The starting design is a 112-residue nanobody (VHH) with no well-defined position on its target, a carboxypeptidase regulatory-like domain-containing protein from Fodinibius. All structures and outcomes here are computed predictions, not laboratory measurements.

Target sequence: MKSLLNLSILLLFLSVGCSKSTDSTTKEILLSGQVLELNSDSSSDPIASANVTAGGETTTSSSDGDYLLYLEPGTYELKATKNGFEPYSKSITIPEDTDGHYRDIIMTRSEN

Starting design: EVQLVESGGGLVQAGGSLRLSCVASGITLSESRNAWYRQPPGNERDWVATIFGGSLYYADSVKGRFTVSRDNAKNTLYLQMNSLEPEDTATYYCWDSNKRIWGQGTLVTVSS

Folding the sequences together gives this model.
């Protein structure tokens, strides 16, 4: 009982969204990629200024469609939004044993 | 003159393997971020794997089963697909970020 209780308390502090401590001492994994629109020809244009969020972190895509997020290991819902496009959402897992993670995002224009 | 041409798709039974190739002309792949995407029938195109510099990245659903590689002398990107499952059925597309182009795709059908 006592040994398992100590481990559980430590995991709860890490998993329950601890006291807004800074993340400077916690390993964060760089999540990067491009936000792209699929065209009807064999091209894709980048989507600038798309909002990309995961795990309470938010960024916007660059003029070249690039985005960067720093996330602790875990499972997140990666979301992207832009006026005129259908919302993107996909489950992603950031593993503990990597220095970086990559994911491109393809968005489709809304007809309405 | 810039072109990406995928090949190696086909019909394969579950548990089988395929190797996809993407031959590039008019562009040097070794200086670019290259990726494989797939589009299941009736679904959106989604990311599979990326090679950028010396790093390889994989979507969770294919990690451990698929391997992306590049032969710079042949200017060719590869996707080795092992332990194929019916959920891997899709048209597979090659992507080059510098030229922002897709290939025309190669169909992979995995029968149960």
């Amino acid at each position: 009982m006592k040994s398992l209780l100590n481990l559980s308390i430590l995991l709860l502090f890490l998993s329950v969204g601890c006291s807004k401590s800074t993340d400077s001492t916690t390993k964060e994994i760089l999540l990067s990629g491009q936000v792209l629109e699929l065209n009807s020809d064999s091209s894709s244009d980048p989507i600038a200024s798309a909002n990309v969020t995961a795990g309470g972190e938010t960024t916007t895509s660059s003029s070249d469609g690039d985005y960067l997020l720093y996330l602790e290991p875990g499972t997140y819902e990666l979301k992207a939004t832009k006026n005129g496009f259908e919302p993107y959402s996909k489950s992603i897992t950031i593993p503990e044993d990597t220095d970086g993670h990559y994911r491109d995002i393809i968005m489709t224009r809304s007809e309405n | 003159e810039v072109q990406l041409v995928e090949s190696g798709g086909g019909l394969v039974q579950a548990g089988g393997s395929l190797r996809l190739s993407c031959v590039a002309s008019g562009i040097t792949l070794s200086e670019s971020r290259n990726a494989w995407y797939r589009q299941p029938p009736g679904n959106e195109r989604d990311w599979v794997a990326t090679i950028f510099g010396g790093s390889l990245y994989y979507a969770d659903s294919v990690k451990g089963r698929f391997t992306v590689s590049r032969d710079n002398a042949k200017n060719t990107l590869y996707l080795q697909m092992n332990s194929l499952e019916p959920e891997d059925t899709a048209t597979y597309y090659c992507w080059d970020s510098n030229k922002r182009i897709w290939g025309q795709g190669t169909l992979v059908t995995v029968s149960s």

Residues are numbered sequentially along each chain, not by an antibody scheme. Every mutation is in the binder, and each design is built from and compared with the best so far, called the reference.

Design 1 has proline in place of Arg33 in CDR1, with asparagine in place of Ser97 and phenylalanine in place of Ile101 in CDR3. The original residues have no reliable contacts. With these mutations, the complex is predicted to be less stable. The binder still has no clear position, so contacts cannot explain the drop.

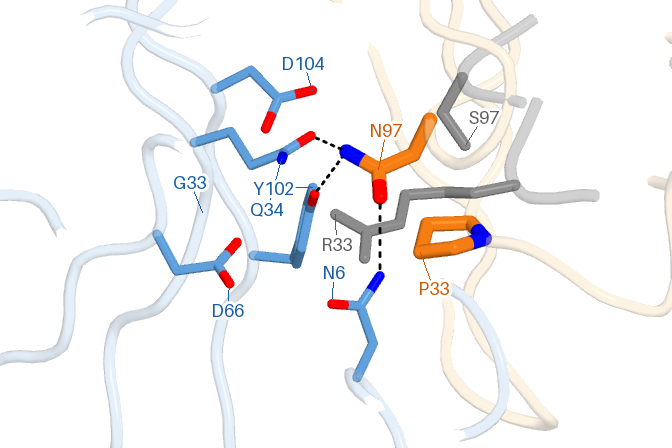
Asparagine in place of Ser97 and proline in place of Arg33, with old side chains gray, new ones orange and target residues, including Gln34, Asp66 and Tyr102, blue. Here and below, any dashes link polar atoms that lie close in one sampled model; a bond that most other predictions lack is treated as absent in the text.

Design 2 has phenylalanine in place of Tyr58, a CDR2 residue with no assignable partner. It is predicted to be a poorer binder than the reference. Only a hydroxyl is removed, and with the placement still uncertain, the cause is unknown.

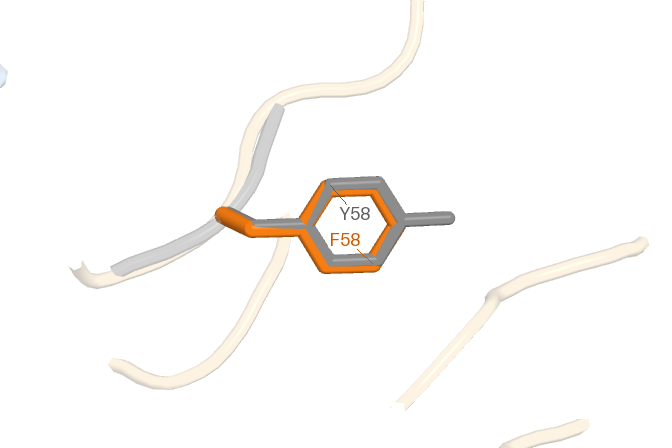
Phenylalanine in place of Tyr58, with the old binder overlaid on the new pose and no target residue near enough to draw.

Design 3 has tyrosine in place of Arg100 in CDR3, also without established contacts. The mutation greatly boosts predicted affinity, and this design becomes the reference. Tyr100 hydrogen-bonds to target Gln34, rests against Gln34, Leu36 and Pro46, and pairs its backbone with that of target Ser44. The ring probably settles the loop by covering the nonpolar leucine and proline.

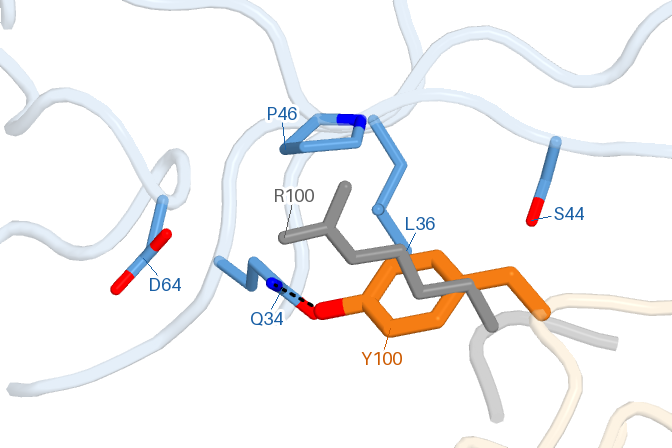
Tyrosine in place of Arg100, near target Gln34, Leu36, Ser44 and Pro46.

Design 4 has serine in place of Thr50, tryptophan in place of Tyr57 and serine in place of Ala59, all in CDR2. Thr50 and Tyr57 lie against target Tyr102, while Ala59 grazes target Arg103. With these introduced, computed affinity falls sharply. The binder loses its defined position, perhaps through a disturbed fit around Tyr102, though no single mutation can be blamed.

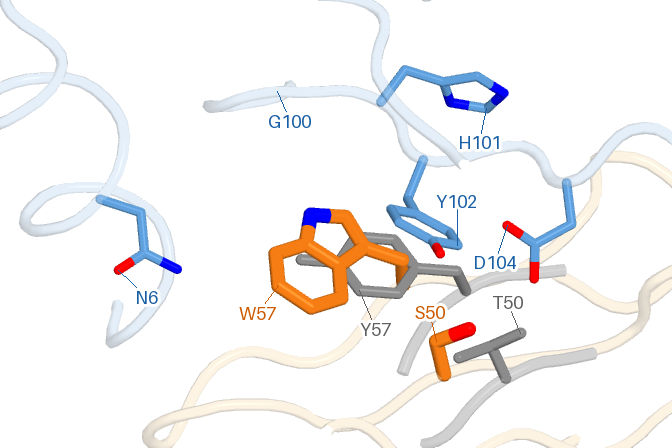
Tryptophan in place of Tyr57 and serine in place of Thr50, near target His101, Tyr102 and Asp104.

Design 5 has phenylalanine in place of Ala35 in CDR1, histidine in place of Tyr57 and proline in place of Ile101. On the target, Ala35 brushes Asp104, Tyr57 meets Tyr102, and Ile101 skims Ser42 and Ser44. Once these are introduced, the modelled interaction weakens greatly. No clear placement remains. Crowding, poorer ring contact or a constrained CDR3 backbone could each contribute.

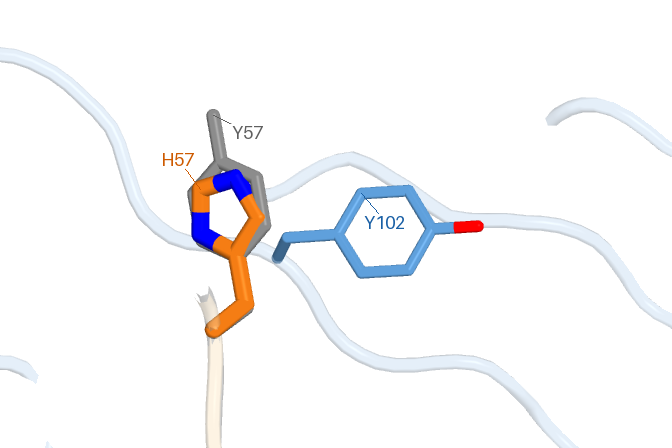
Histidine in place of Tyr57, overlaid on the earlier pose beside target Tyr102.

Design 6 has isoleucine in place of Thr50, phenylalanine in place of Tyr100 and valine in place of Ile101. The old residues meet the target at Tyr102, the patch around Gln34 and, lightly, Ser42 and Ser44, respectively. The resulting complex is expected to be far less stable. Its geometry is uncertain. Phenylalanine lacks tyrosine's hydrogen-bonding hydroxyl, but that effect is not isolated.

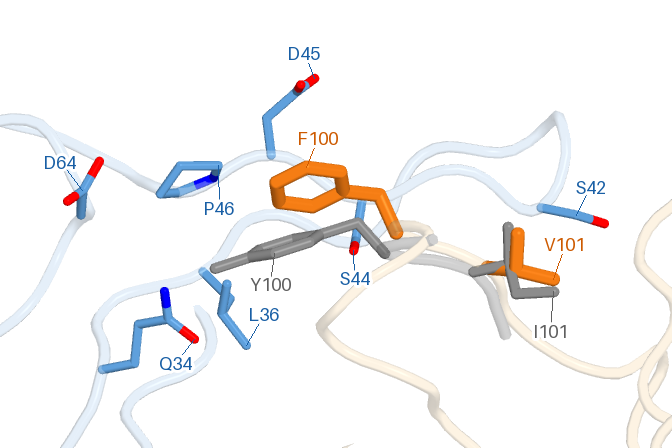
Phenylalanine in place of Tyr100 and valine in place of Ile101, overlaid on the earlier pose near target Gln34, Leu36, Ser42 and Ser44.

Design 7 has only asparagine in place of Tyr100, which covers target Gln34, Leu36 and Pro46. It is predicted to bind much more poorly than the reference. No dependable contacts emerge, and the small amide probably cannot supply the ring's surface.

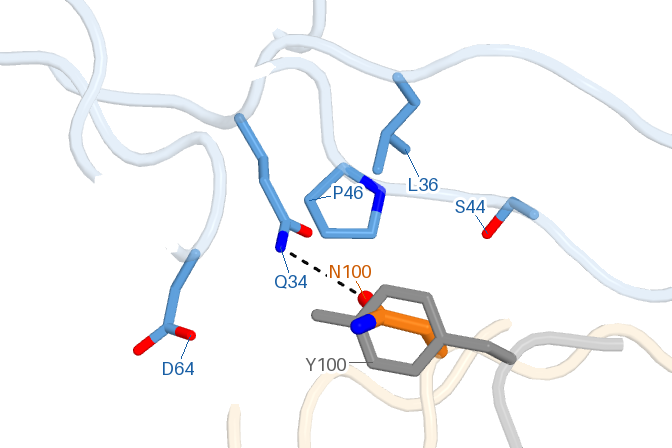
Asparagine in place of Tyr100, near target Gln34, Leu36 and Pro46.

Design 8 has arginine in place of Tyr57, leucine in place of Ala59 and lysine in place of Tyr100, changing the neighbours of target Tyr102, Arg103 and Gln34, respectively. The mutations severely compromise predicted affinity. The binder is left unanchored, possibly because two interface rings give way to flexible, charged chains.

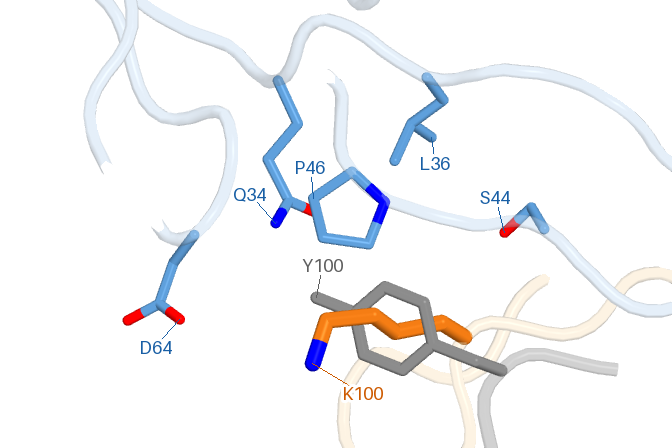
Lysine in place of Tyr100, near target Gln34, Leu36, Pro46 and Asp64.

Design 9 has asparagine in place of Ile101, which makes only glancing contact with target Ser42 and Ser44. With it introduced, computed affinity drops steeply. The binder has no settled position, which such light contacts do not explain. Isoleucine may help shape the loop.

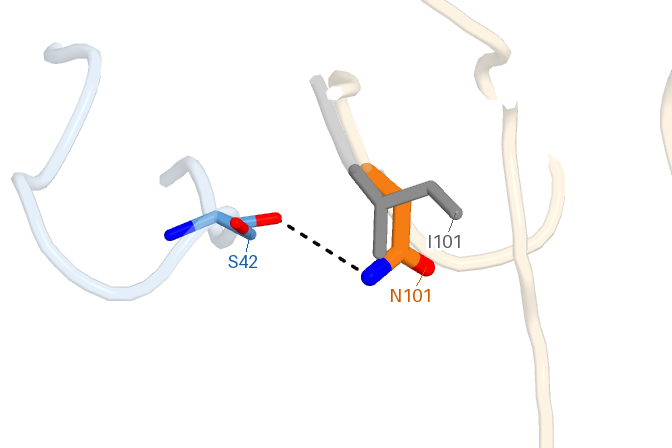
Asparagine in place of Ile101, near target Ser42.

Design 10 has proline in place of Arg33, arginine in place of Tyr100 and tryptophan in place of Ile101. Arg33 hydrogen-bonds to target Gln34 and Tyr102 and forms a salt bridge with target Asp104, while the other two lie by target Ser44. Once these are introduced, the predicted interaction becomes far weaker. No trustworthy arrangement appears. Losing Arg33's polar contacts is one of several possible causes.

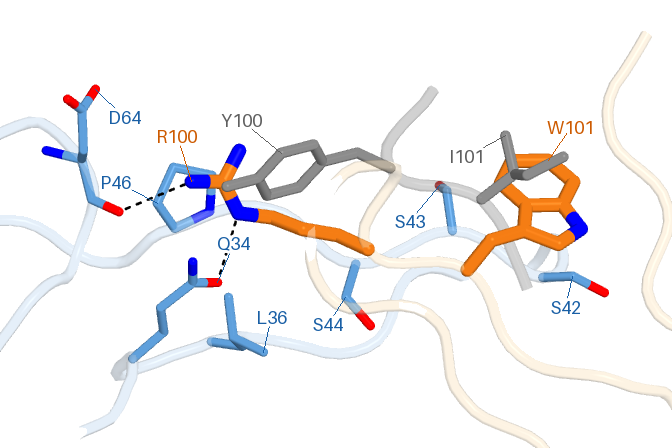
Arginine in place of Tyr100 and tryptophan in place of Ile101, near target Gln34, Ser42, Ser44 and Pro46.

Design 11 has only arginine in place of Tyr57, the ring against target Tyr102. With this mutation, the complex is expected to be much less stable. The binder cannot be placed reliably, suggesting that arginine is a poor substitute for that ring contact.

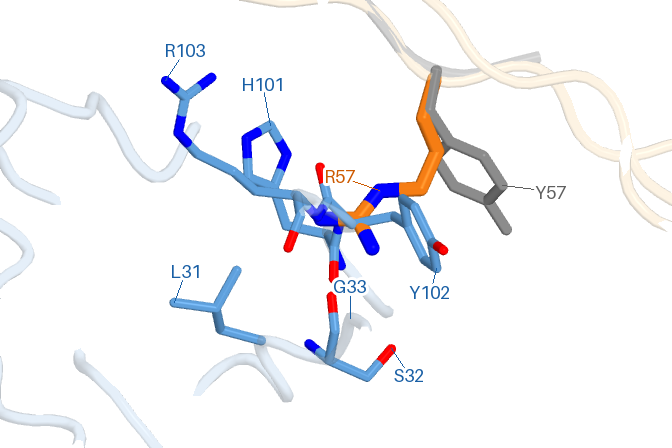
Arginine in place of Tyr57, overlaid on the earlier pose near target His101, Tyr102 and Arg103.

Design 12 has tyrosine in place of Arg33, the partner of target Gln34, Tyr102 and Asp104. It is modelled as a far poorer binder than the reference. Its position is unresolved, plausibly because a neutral ring cannot keep the salt bridge.

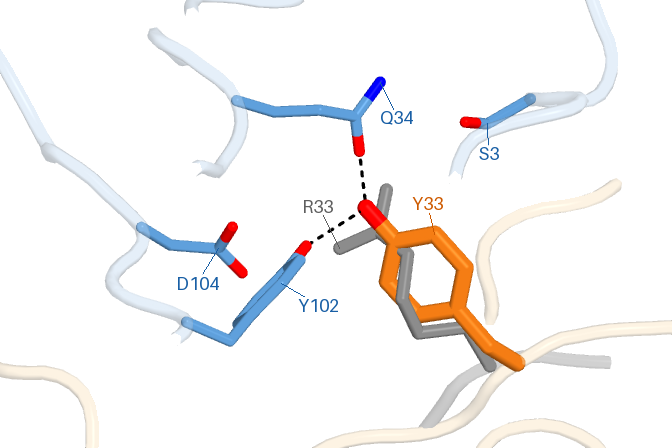
Tyrosine in place of Arg33, near target Gln34, Tyr102 and Asp104.

Design 13 has threonine in place of Tyr57, again beside target Tyr102. The mutation cuts predicted affinity heavily. No firm placement results, and threonine is probably too short to replace the ring.

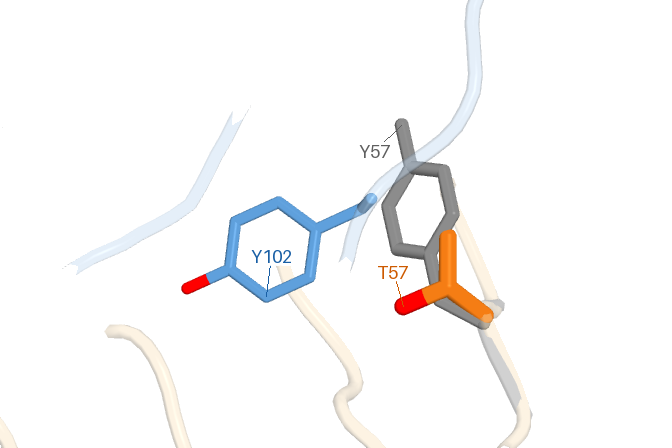
Threonine in place of Tyr57, overlaid on the earlier pose beside target Tyr102.

Design 14 has aspartate in place of Tyr100, over target Gln34, Leu36 and Pro46. With it introduced, modelled affinity falls a long way. The interface is no longer defined. A short acid probably suits neither the nonpolar patch nor nearby target Asp45 and Asp64.

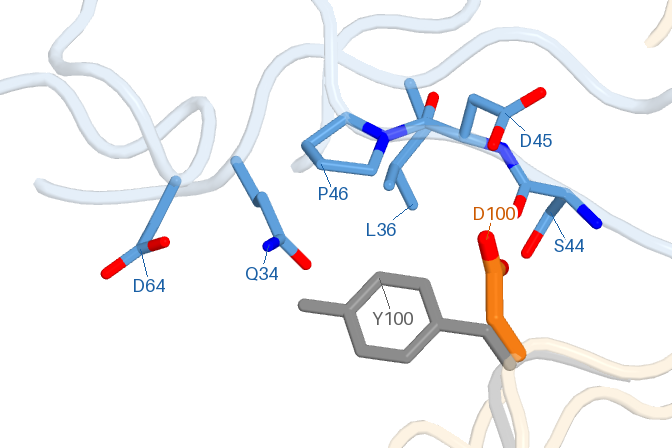
Aspartate in place of Tyr100, overlaid on the earlier pose near target Leu36, Asp45, Pro46 and Asp64.

Design 15 has glycine in place of Trp95, aspartate in place of Asn98 and arginine in place of Tyr100, all in CDR3. Trp95 lies against target Leu36 and hydrogen-bonds to target Ser44, Asn98 has no lasting contact, and Tyr100 covers the patch around target Gln34. Once these are introduced, the predicted interaction strengthens greatly, and this design becomes the reference.

Arg100 keeps the backbone pairing with target Ser44 and the contact with Pro46, and adds a salt bridge to target Asp45. Neither Gly95 nor Asp98 touches the target consistently. Binder Arg33 gains a salt bridge to target Asp66 and loses its hydrogen bonds to Gln34 and Tyr102. Binder Ser97 now hydrogen-bonds to target Gln34, while binder Tyr37 loses its hydrogen bond to target Asp104. The starting design also has Arg100, so the gain over it comes from Gly95, Asp98 or both, perhaps by letting the loop sit differently.

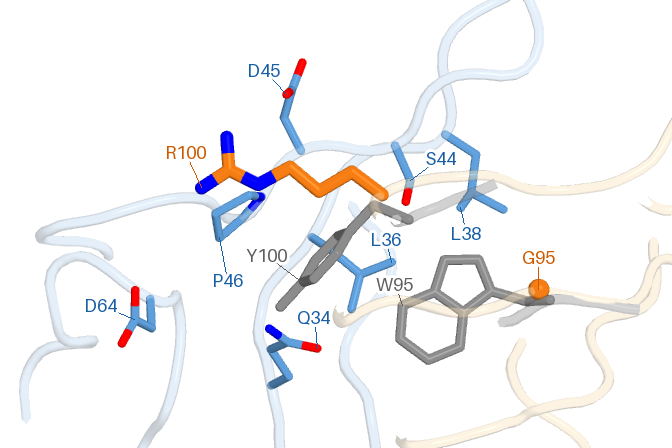
Arginine in place of Tyr100 and glycine in place of Trp95, near target Leu36, Ser44, Asp45 and Pro46.

Design 16 has alanine in place of Ser97, which hydrogen-bonds to target Gln34. The complex is predicted to be about as stable as before, and the reference stays. Ala97 only grazes Gln34, while binder Gln104 gains a hydrogen bond to target Ser42. The serine's bond may matter little, or the new one may offset its loss.

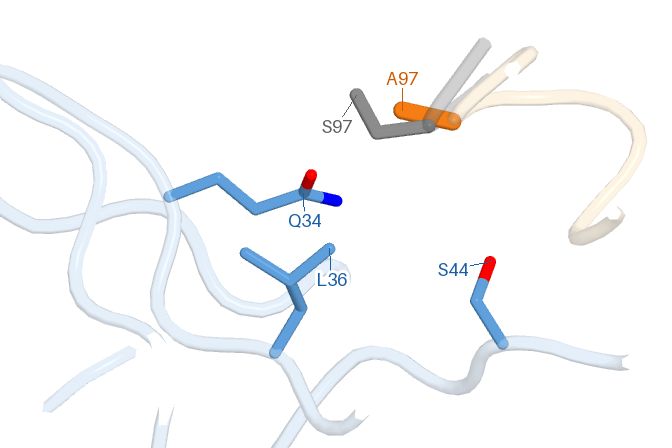
Alanine in place of Ser97, near target Gln34, Leu36 and Ser44.

The best overall is design 15, with a well-defined modelled interface and far better predicted binding than the start. Its only net changes are glycine in place of Trp95 and aspartate in place of Asn98.

Final design: EVQLVESGGGLVQAGGSLRLSCVASGITLSESRNAWYRQPPGNERDWVATIFGGSLYYADSVKGRFTVSRDNAKNTLYLQMNSLEPEDTATYYCGDSDKRIWGQGTLVTVSS

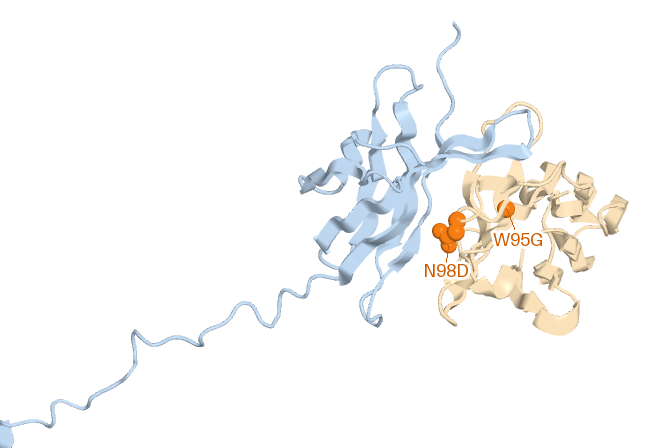
The whole final complex, with the target pale blue, the binder pale orange and side chains that differ from the start as orange spheres.

The predictions favor a binder that covers the target's strands with aromatic side chains and complements their charges. Binder Trp47, Thr50 and Tyr57 gather around target Tyr102, while binder Tyr37, Arg45 and Trp102 cover target Leu38, so the framework carries much of the interface. Binder residues 100 to 102 form backbone hydrogen bonds with target Ser42 and Ser44. Binder Arg33, Asp46 and Arg100 form salt bridges with target Asp66, Arg103 and Asp45, respectively.

The preference at binder position 100 depends on the loop: tyrosine does best among the residues tried alongside Trp95 and Asn98, but arginine with Gly95 and Asp98 does far better still. In that loop, position 97 accepts serine or alanine. Judging from single mutations in the earlier loop, the predictions favor keeping Arg33, Tyr57 and Ile101, and avoiding tyrosine at 33, arginine or threonine at 57, asparagine or aspartate at 100, and asparagine at 101.